Mutating a nanobody against an Acidobacteriota DRBM domain-containing protein

The target is a DRBM domain-containing protein from an Acidobacteriota bacterium: MKMSKVFADFKRINTQCELRRTLEFMIGKTTYRVEVLYCYSNPKSPWSAQAYSESHNAWKCVSNFPWVGERNEEAAIRAALSFLEDLGARRLHRLVA

The starting nanobody, numbered sequentially along its chain: QVQLQESGGGLVQPGGSLRLSCAASGLKLKHYPVGWFRQAPGKEREFVAMIRASDGSTDYADSVKGRFTISRDNGKNTVYLQMDSLKPEDTAVYYCAAGNSFFYDYRDEGAYGSWGQGTQVTVSS

The predicted pose of the binder on its target:
Amino acid sequence: MKMSKVFADFKRINTQCELRRTLEFMIGKTTYRVEVLYCYSNPKSPWSAQAYSESHNAWKCVSNFPWVGERNEEAAIRAALSFLEDLGARRLHRLVA
Amino acid sequence: QVQLQESGGGLVQPGGSLRLSCAASGLKLKHYPVGWFRQAPGKEREFVAMIRASDGSTDYADSVKGRFTISRDNGKNTVYLQMDSLKPEDTAVYYCAAGNSFFYDYRDEGAYGSWGQGTQVTVSS
Repeated sequence: MKMSKVFADFKRINTQCELRRTLEFMIGKTTYRVEVLYCYSNPKSPWSAQAYSESHNAWKCVSNFPWVGERNEEAAIRAALSFLEDLGARRLHRLVA
Repeated sequence: QVQLQESGGGLVQPGGSLRLSCAASGLKLKHYPVGWFRQAPGKEREFVAMIRASDGSTDYADSVKGRFTISRDNGKNTVYLQMDSLKPEDTAVYYCAAGNSFFYDYRDEGAYGSWGQGTQVTVSS
């Protein structure tokens, strides 16, 4: 069973990632903040990102944002932007329909 | 809800080739690392190959390097495993998986949260 791996994963997040950079930008009318992380637990893919959107003067986690590892910082930033652009495109499609 | 479905398995003679497919619904595979794992009878499931989300870079188990090629078609939301120069030792159930955790190395099955049901590959004369 994989419950012990779940607990180990949680513990490693709390102790093995460093915030390296914060980016802010707009896609459409939404302001996003992307935090770029370096995580020692995944040594071949240590670069990752988390994303937040601004709403009502507060930052909220972007739902279902993929928290995945990449080989370098540029790849992590590009992955984050790719997801956020797809999210923005789906939102526009729903509004038009 | 995420669903992964492998296909393309079968019986093939040594030296032959097969192409496995992993089609996804409920997520876009281009945003996730995707891995192939295999399990022979009586053995632990082992890493075969993976492809990363952003730059599409790959990693392979030493036992399959030069013979297997992982690729992704984002338009079809599908990942492939091209298996050439097949050996009896490649006989196994092959699983695809999509990663949603980076707490483990992507060679570790614990890094993957969504799995297919598997497709059988049998290499036998």

All structures and binding effects below are model predictions, and experiments might show something different.

Round 1. S57A in CDR2 is predicted to impair binding severely. The serine hydrogen-bonds to target R71 and rests against it. Alanine cannot make that bond, which may be why the model finds no reliable binding arrangement. The starting design remains the baseline.

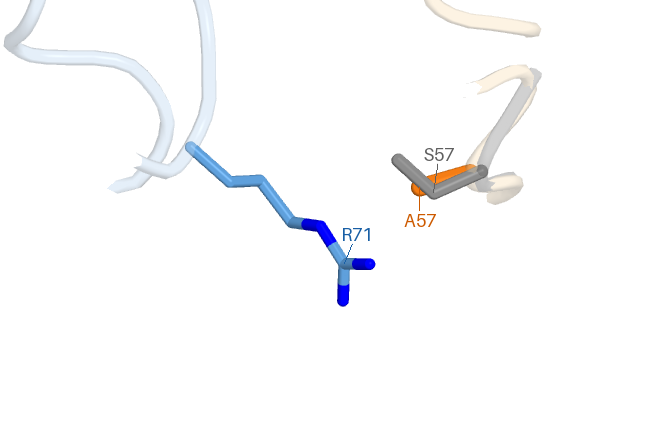
S57A laid onto the earlier pose beside target R71, with the old side chain gray, the new one orange and the target blue. Here and below, any dashes link polar atoms that lie close in one sampled model; the text counts only contacts that most of the models share.

Round 2. F103A in CDR3 is predicted to improve binding, and becomes the baseline. The phenylalanine lies against target D9, I13 and W67, whereas alanine only grazes W67. The nanobody shifts, gaining hydrogen bonds from its S54, G99 and N100 to target E70, W67 and N64, respectively. Removing the ring probably permits a better overall fit.

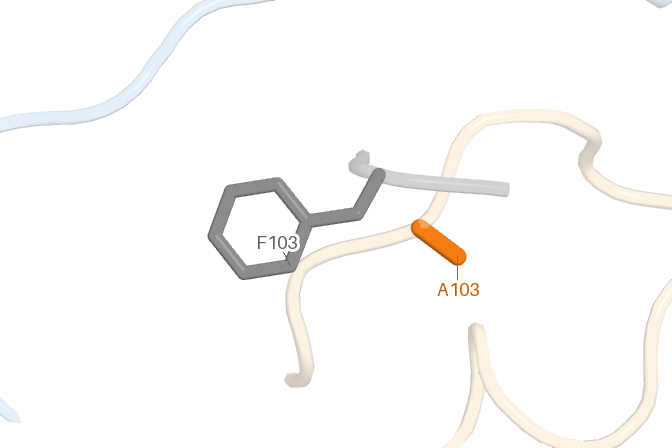
F103A, with the old binder laid onto the new pose and no target residue close enough to draw.

Round 3. For S54A in CDR2 with Y106F in CDR3, the predicted effect is negative, so both are dropped. Position 54 trades its side-chain hydrogen bond to target E70 for a backbone one, plus contact with the helix at A75 and A79. The ring at 106 moves from target S45 to V68 and G69. Binder R107 also approaches target K44, a possible source of repulsion.

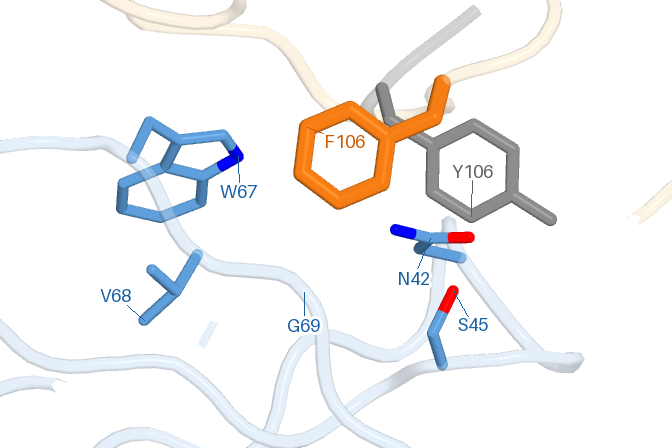
Y106F with target N42, S45, W67, V68 and G69.

Round 4. Together, N100Q, S101Y, F102G and Y104G are predicted to impair binding greatly, leaving the baseline as it is. Binder N100 hydrogen-bonds to target N64, F102 contacts target L37 and Q50, and Y104 bonds to target N14 and S41. The variant has no dependable pose. Two glycines remove aromatic surface and may loosen CDR3, but no single mutation can be blamed.

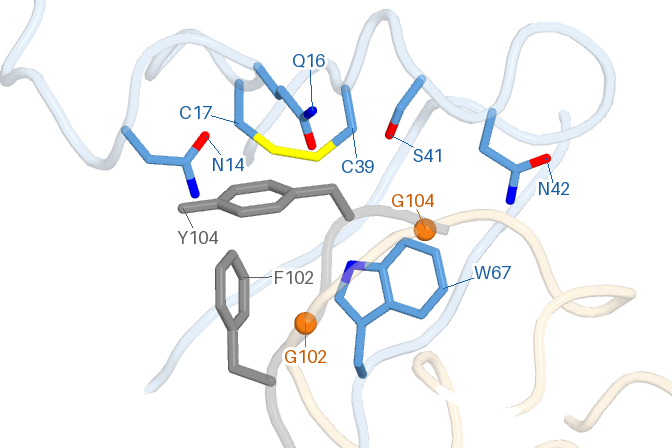
Y104G and F102G near target N14, Q16, C17, C39, S41 and W67.

Round 5. Y32W and P33T in CDR1 have a strongly negative predicted effect and are discarded. Binder Y32 sits against target P66 and F83 and hydrogen-bonds to the N64 backbone, while binder P33 brushes target P66 and W67. Tryptophan is bulkier and lacks the hydroxyl, and threonine frees the backbone. Either could explain why the complex becomes uncertain.

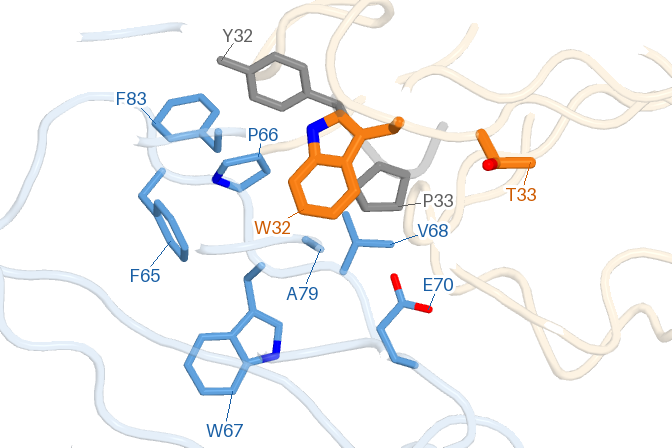
Y32W and P33T near target F65, P66, W67, V68 and F83.

Round 6. The combination S54A, N100T, Y104L and Y106F is predicted to impair binding sharply and is not kept. It replaces the side chains that hydrogen-bond to target E70, N64 and N14, and alters the ring lying on target S45. No convincing pose emerges, perhaps because so many polar contacts change at once.

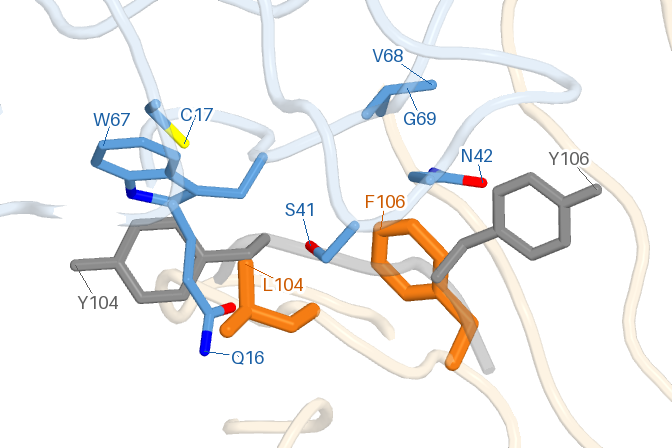
Y104L and Y106F near target Q16, C17, S41, N42 and V68.

Round 7. With S57G, the predicted effect is strongly negative, and the baseline stands. The serine only skims target R71 in this baseline, so its contacts hardly explain why the model cannot place the variant. Since alanine also fares badly, the hydroxyl may matter, either for reaching R71 or for shaping CDR2.

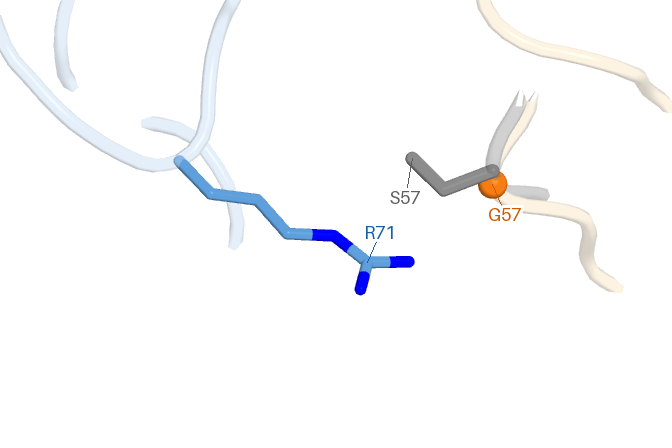
S57G beside target R71.

Round 8. P33S is predicted to impair binding heavily and is set aside. The proline makes only glancing contact with target P66 and W67, yet the variant has no trustworthy pose. The contacts do not account for this, though a small polar residue may support the loop poorly.

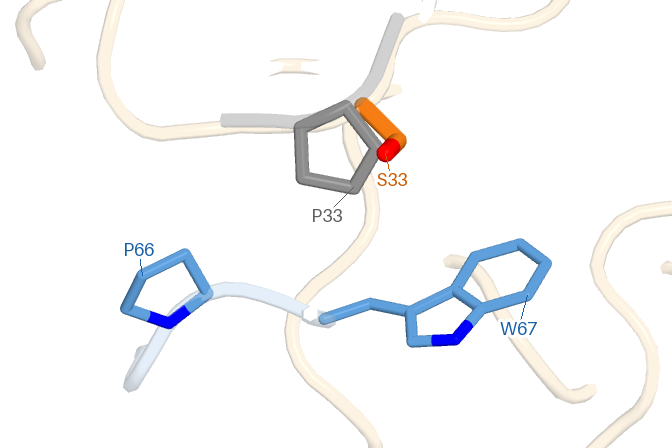
P33S beside target P66 and W67.

Round 9. K28R, P33I, G99A and F102Y give a large negative predicted effect, and none is retained. They alter the lysine paired with target D86, the proline near target P66, the glycine whose backbone bonds to target W67, and the ring against target L37 and Q50. With four changes and no settled pose, the cause stays open.

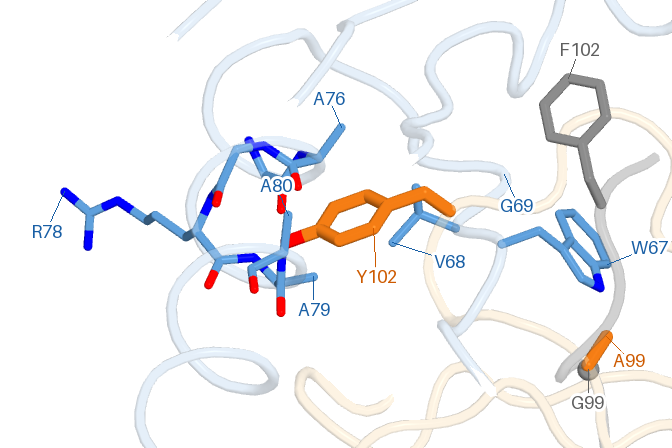
F102Y and G99A laid onto the earlier pose, near target W67, V68, G69 and residues A75 to A80.

Round 10. G99F with F102P is predicted to improve binding, making this the baseline. The nanobody shifts again. Position 99 gives up its backbone bond to target W67 and lays its new ring on V68. Position 102 leaves target L37 and Q50 to nestle against I13, C39, S48 and W67, with a backbone bond to S41. Nonpolar side chains plausibly suit this largely hydrophobic patch, though the credit belongs to the pair.

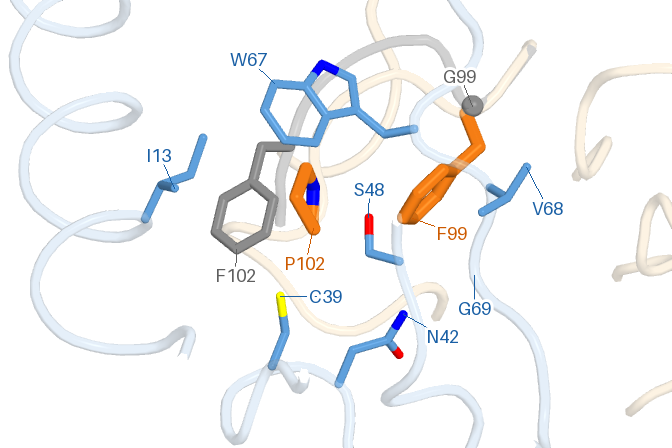
F102P and G99F, with the old binder laid onto the new pose, near target I13, C39, S48, W67 and V68.

Round 11. D59W is predicted to impair binding markedly and is dropped. The aspartate forms a salt bridge with target K44. Tryptophan removes the complementary charge and adds bulk, either of which could leave the model unable to settle on a complex.

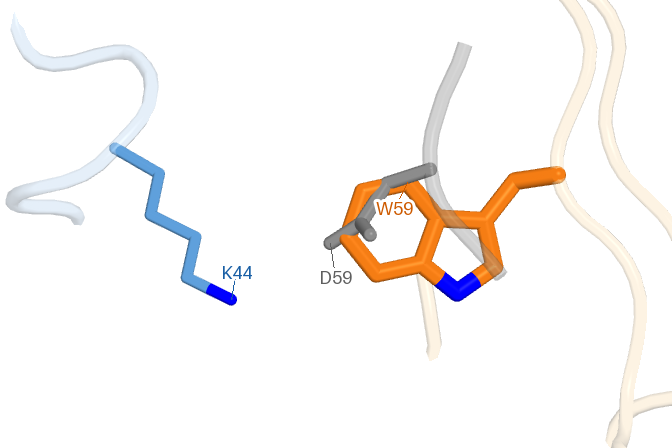
D59W beside target K44.

Round 12. The predicted effect of R52W in CDR2 is strongly negative, so arginine stays. It hydrogen-bonds to target S45 and the K44 backbone, and lies along target R71 despite their like charges. A rigid indole probably cannot reproduce that reach and bonding, and no credible pose is found.

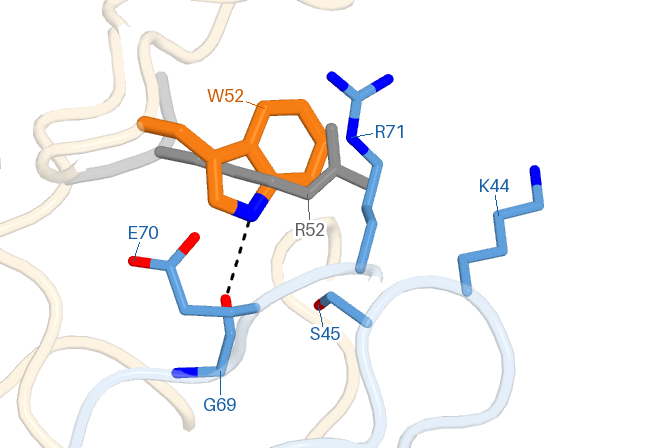
R52W with target K44, S45, G69, E70 and R71.

Round 13. Y32F, R52H, D55N and P102A are predicted to impair binding substantially, and the baseline holds. F32 loses the bond to the target N64 backbone, and H52 bonds to target G69 instead of K44 and S45. N55 gives up the salt bridge to target R71, which also loses its bond to binder S57. A102 stays on target W67 but leaves I13, C39 and S48. The dismantled CDR2 network is a plausible contributor.

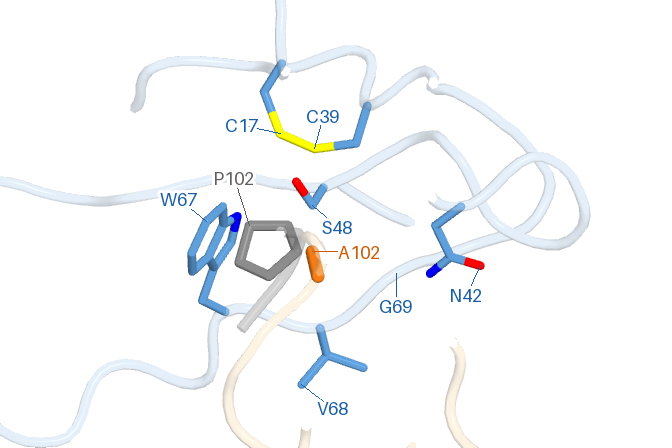
P102A near target C17, C39, S48, W67 and V68.

Round 14. Y104V is predicted to improve binding and joins the baseline. The tyrosine leans on target R12, while valine just brushes target S41 and N42. Binder A103 gains contact with target Q16, although CDR3 loses three backbone hydrogen bonds. The contacts offer no clear explanation, but a smaller side chain may let the loop sit more comfortably.

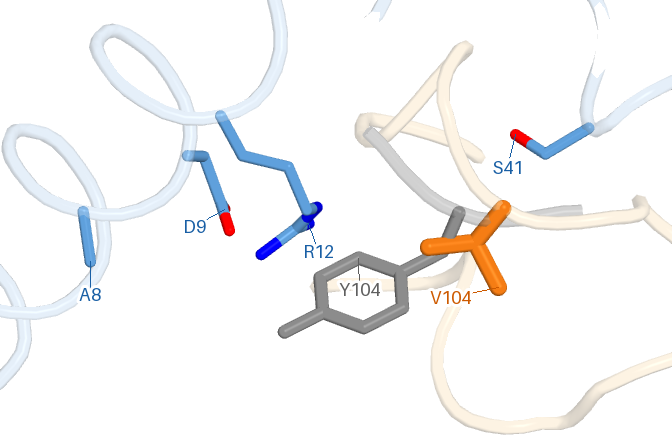
Y104V with target A8, D9, R12 and S41.

Round 15. D105P plus Y106F has a strongly negative predicted effect, so the baseline is unchanged. Proline sits closer against target S41 than the aspartate does. The ring at 106 keeps its backbone bond to target N42 but slips off K44 and S45. Binder R52 and S54 also lose bonds to the backbone of target K44 and A75, suggesting that the disturbance spreads to CDR2.

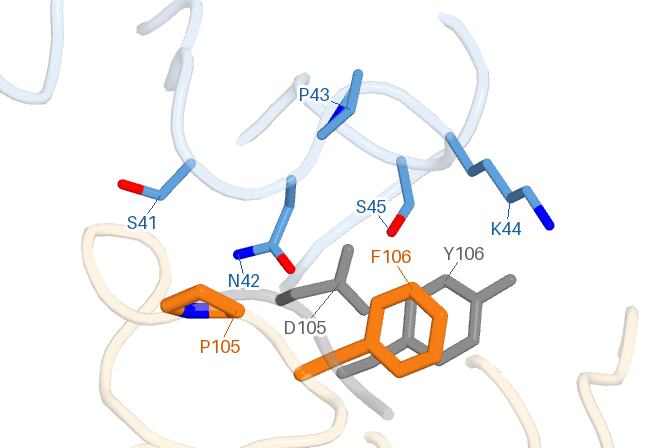
Y106F and D105P with target S41 to S45.

Round 16. P33L, S54A, D105P and Y106F together are predicted to improve binding, and all are carried forward. Position 33 moves from target V68 to G69. A54 loses the serine's bond to the target A75 backbone but stays against E70, A75 and A79. P105 lightly contacts target S41 and N42, and F106 now holds its place on K44 and S45. Adding P33L and S54A thus reverses the outcome of round 15, perhaps by seating the loops better, though their shares cannot be separated.

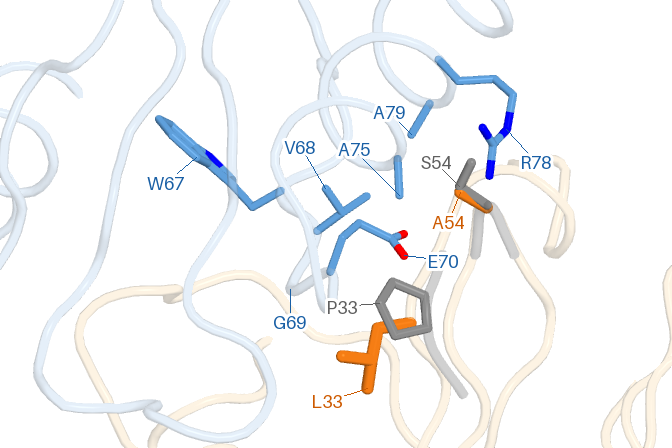
S54A and P33L near target V68, G69, E70, A75 and A79.

The round 16 design is the best overall, with a confidently modelled interface and far better predicted binding than the start: QVQLQESGGGLVQPGGSLRLSCAASGLKLKHYLVGWFRQAPGKEREFVAMIRAADGSTDYADSVKGRFTISRDNGKNTVYLQMDSLKPEDTAVYYCAAFNSPAVPFRDEGAYGSWGQGTQVTVSS

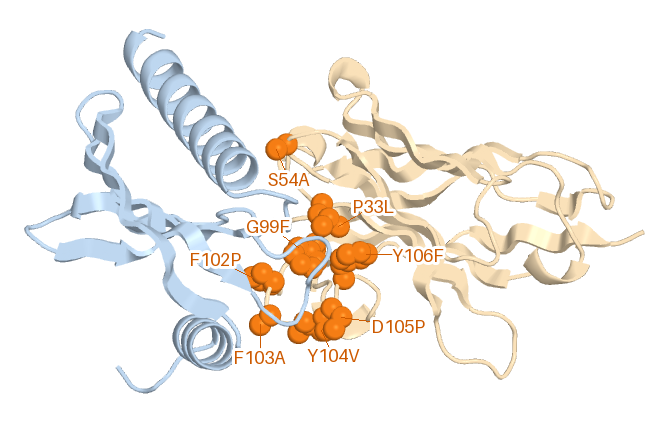
The final complex, target pale blue and binder pale orange, with side chains that differ from the start as orange spheres.

The predictions favor a polar CDR2 for this target. Keep binder R52 for hydrogen bonds to target K44 and S45, and S57 and D55 facing target R71. Aspartate at 59, which pairs with target K44 in an earlier baseline, is also preferred over tryptophan. In CDR1, K28 and H31 engage target D86 and Y32 covers target P66, though none of the three is tested alone.

Around target C39, S48 and W67 to G69, the favored binder side chains are nonpolar: L33, F99 and P102, with A54 against the nearby helix. Positions 103 and 104 do better with alanine and valine than with their original rings, and this stretch of CDR3 bonds to target S41 and N42 through its backbone.

The predictions argue against tryptophan at binder 52 or 59, removing the hydroxyl at 57, and serine at 33. They also caution against transplanting mutations piecemeal, since P105 and F106 are favored here only alongside L33 and A54.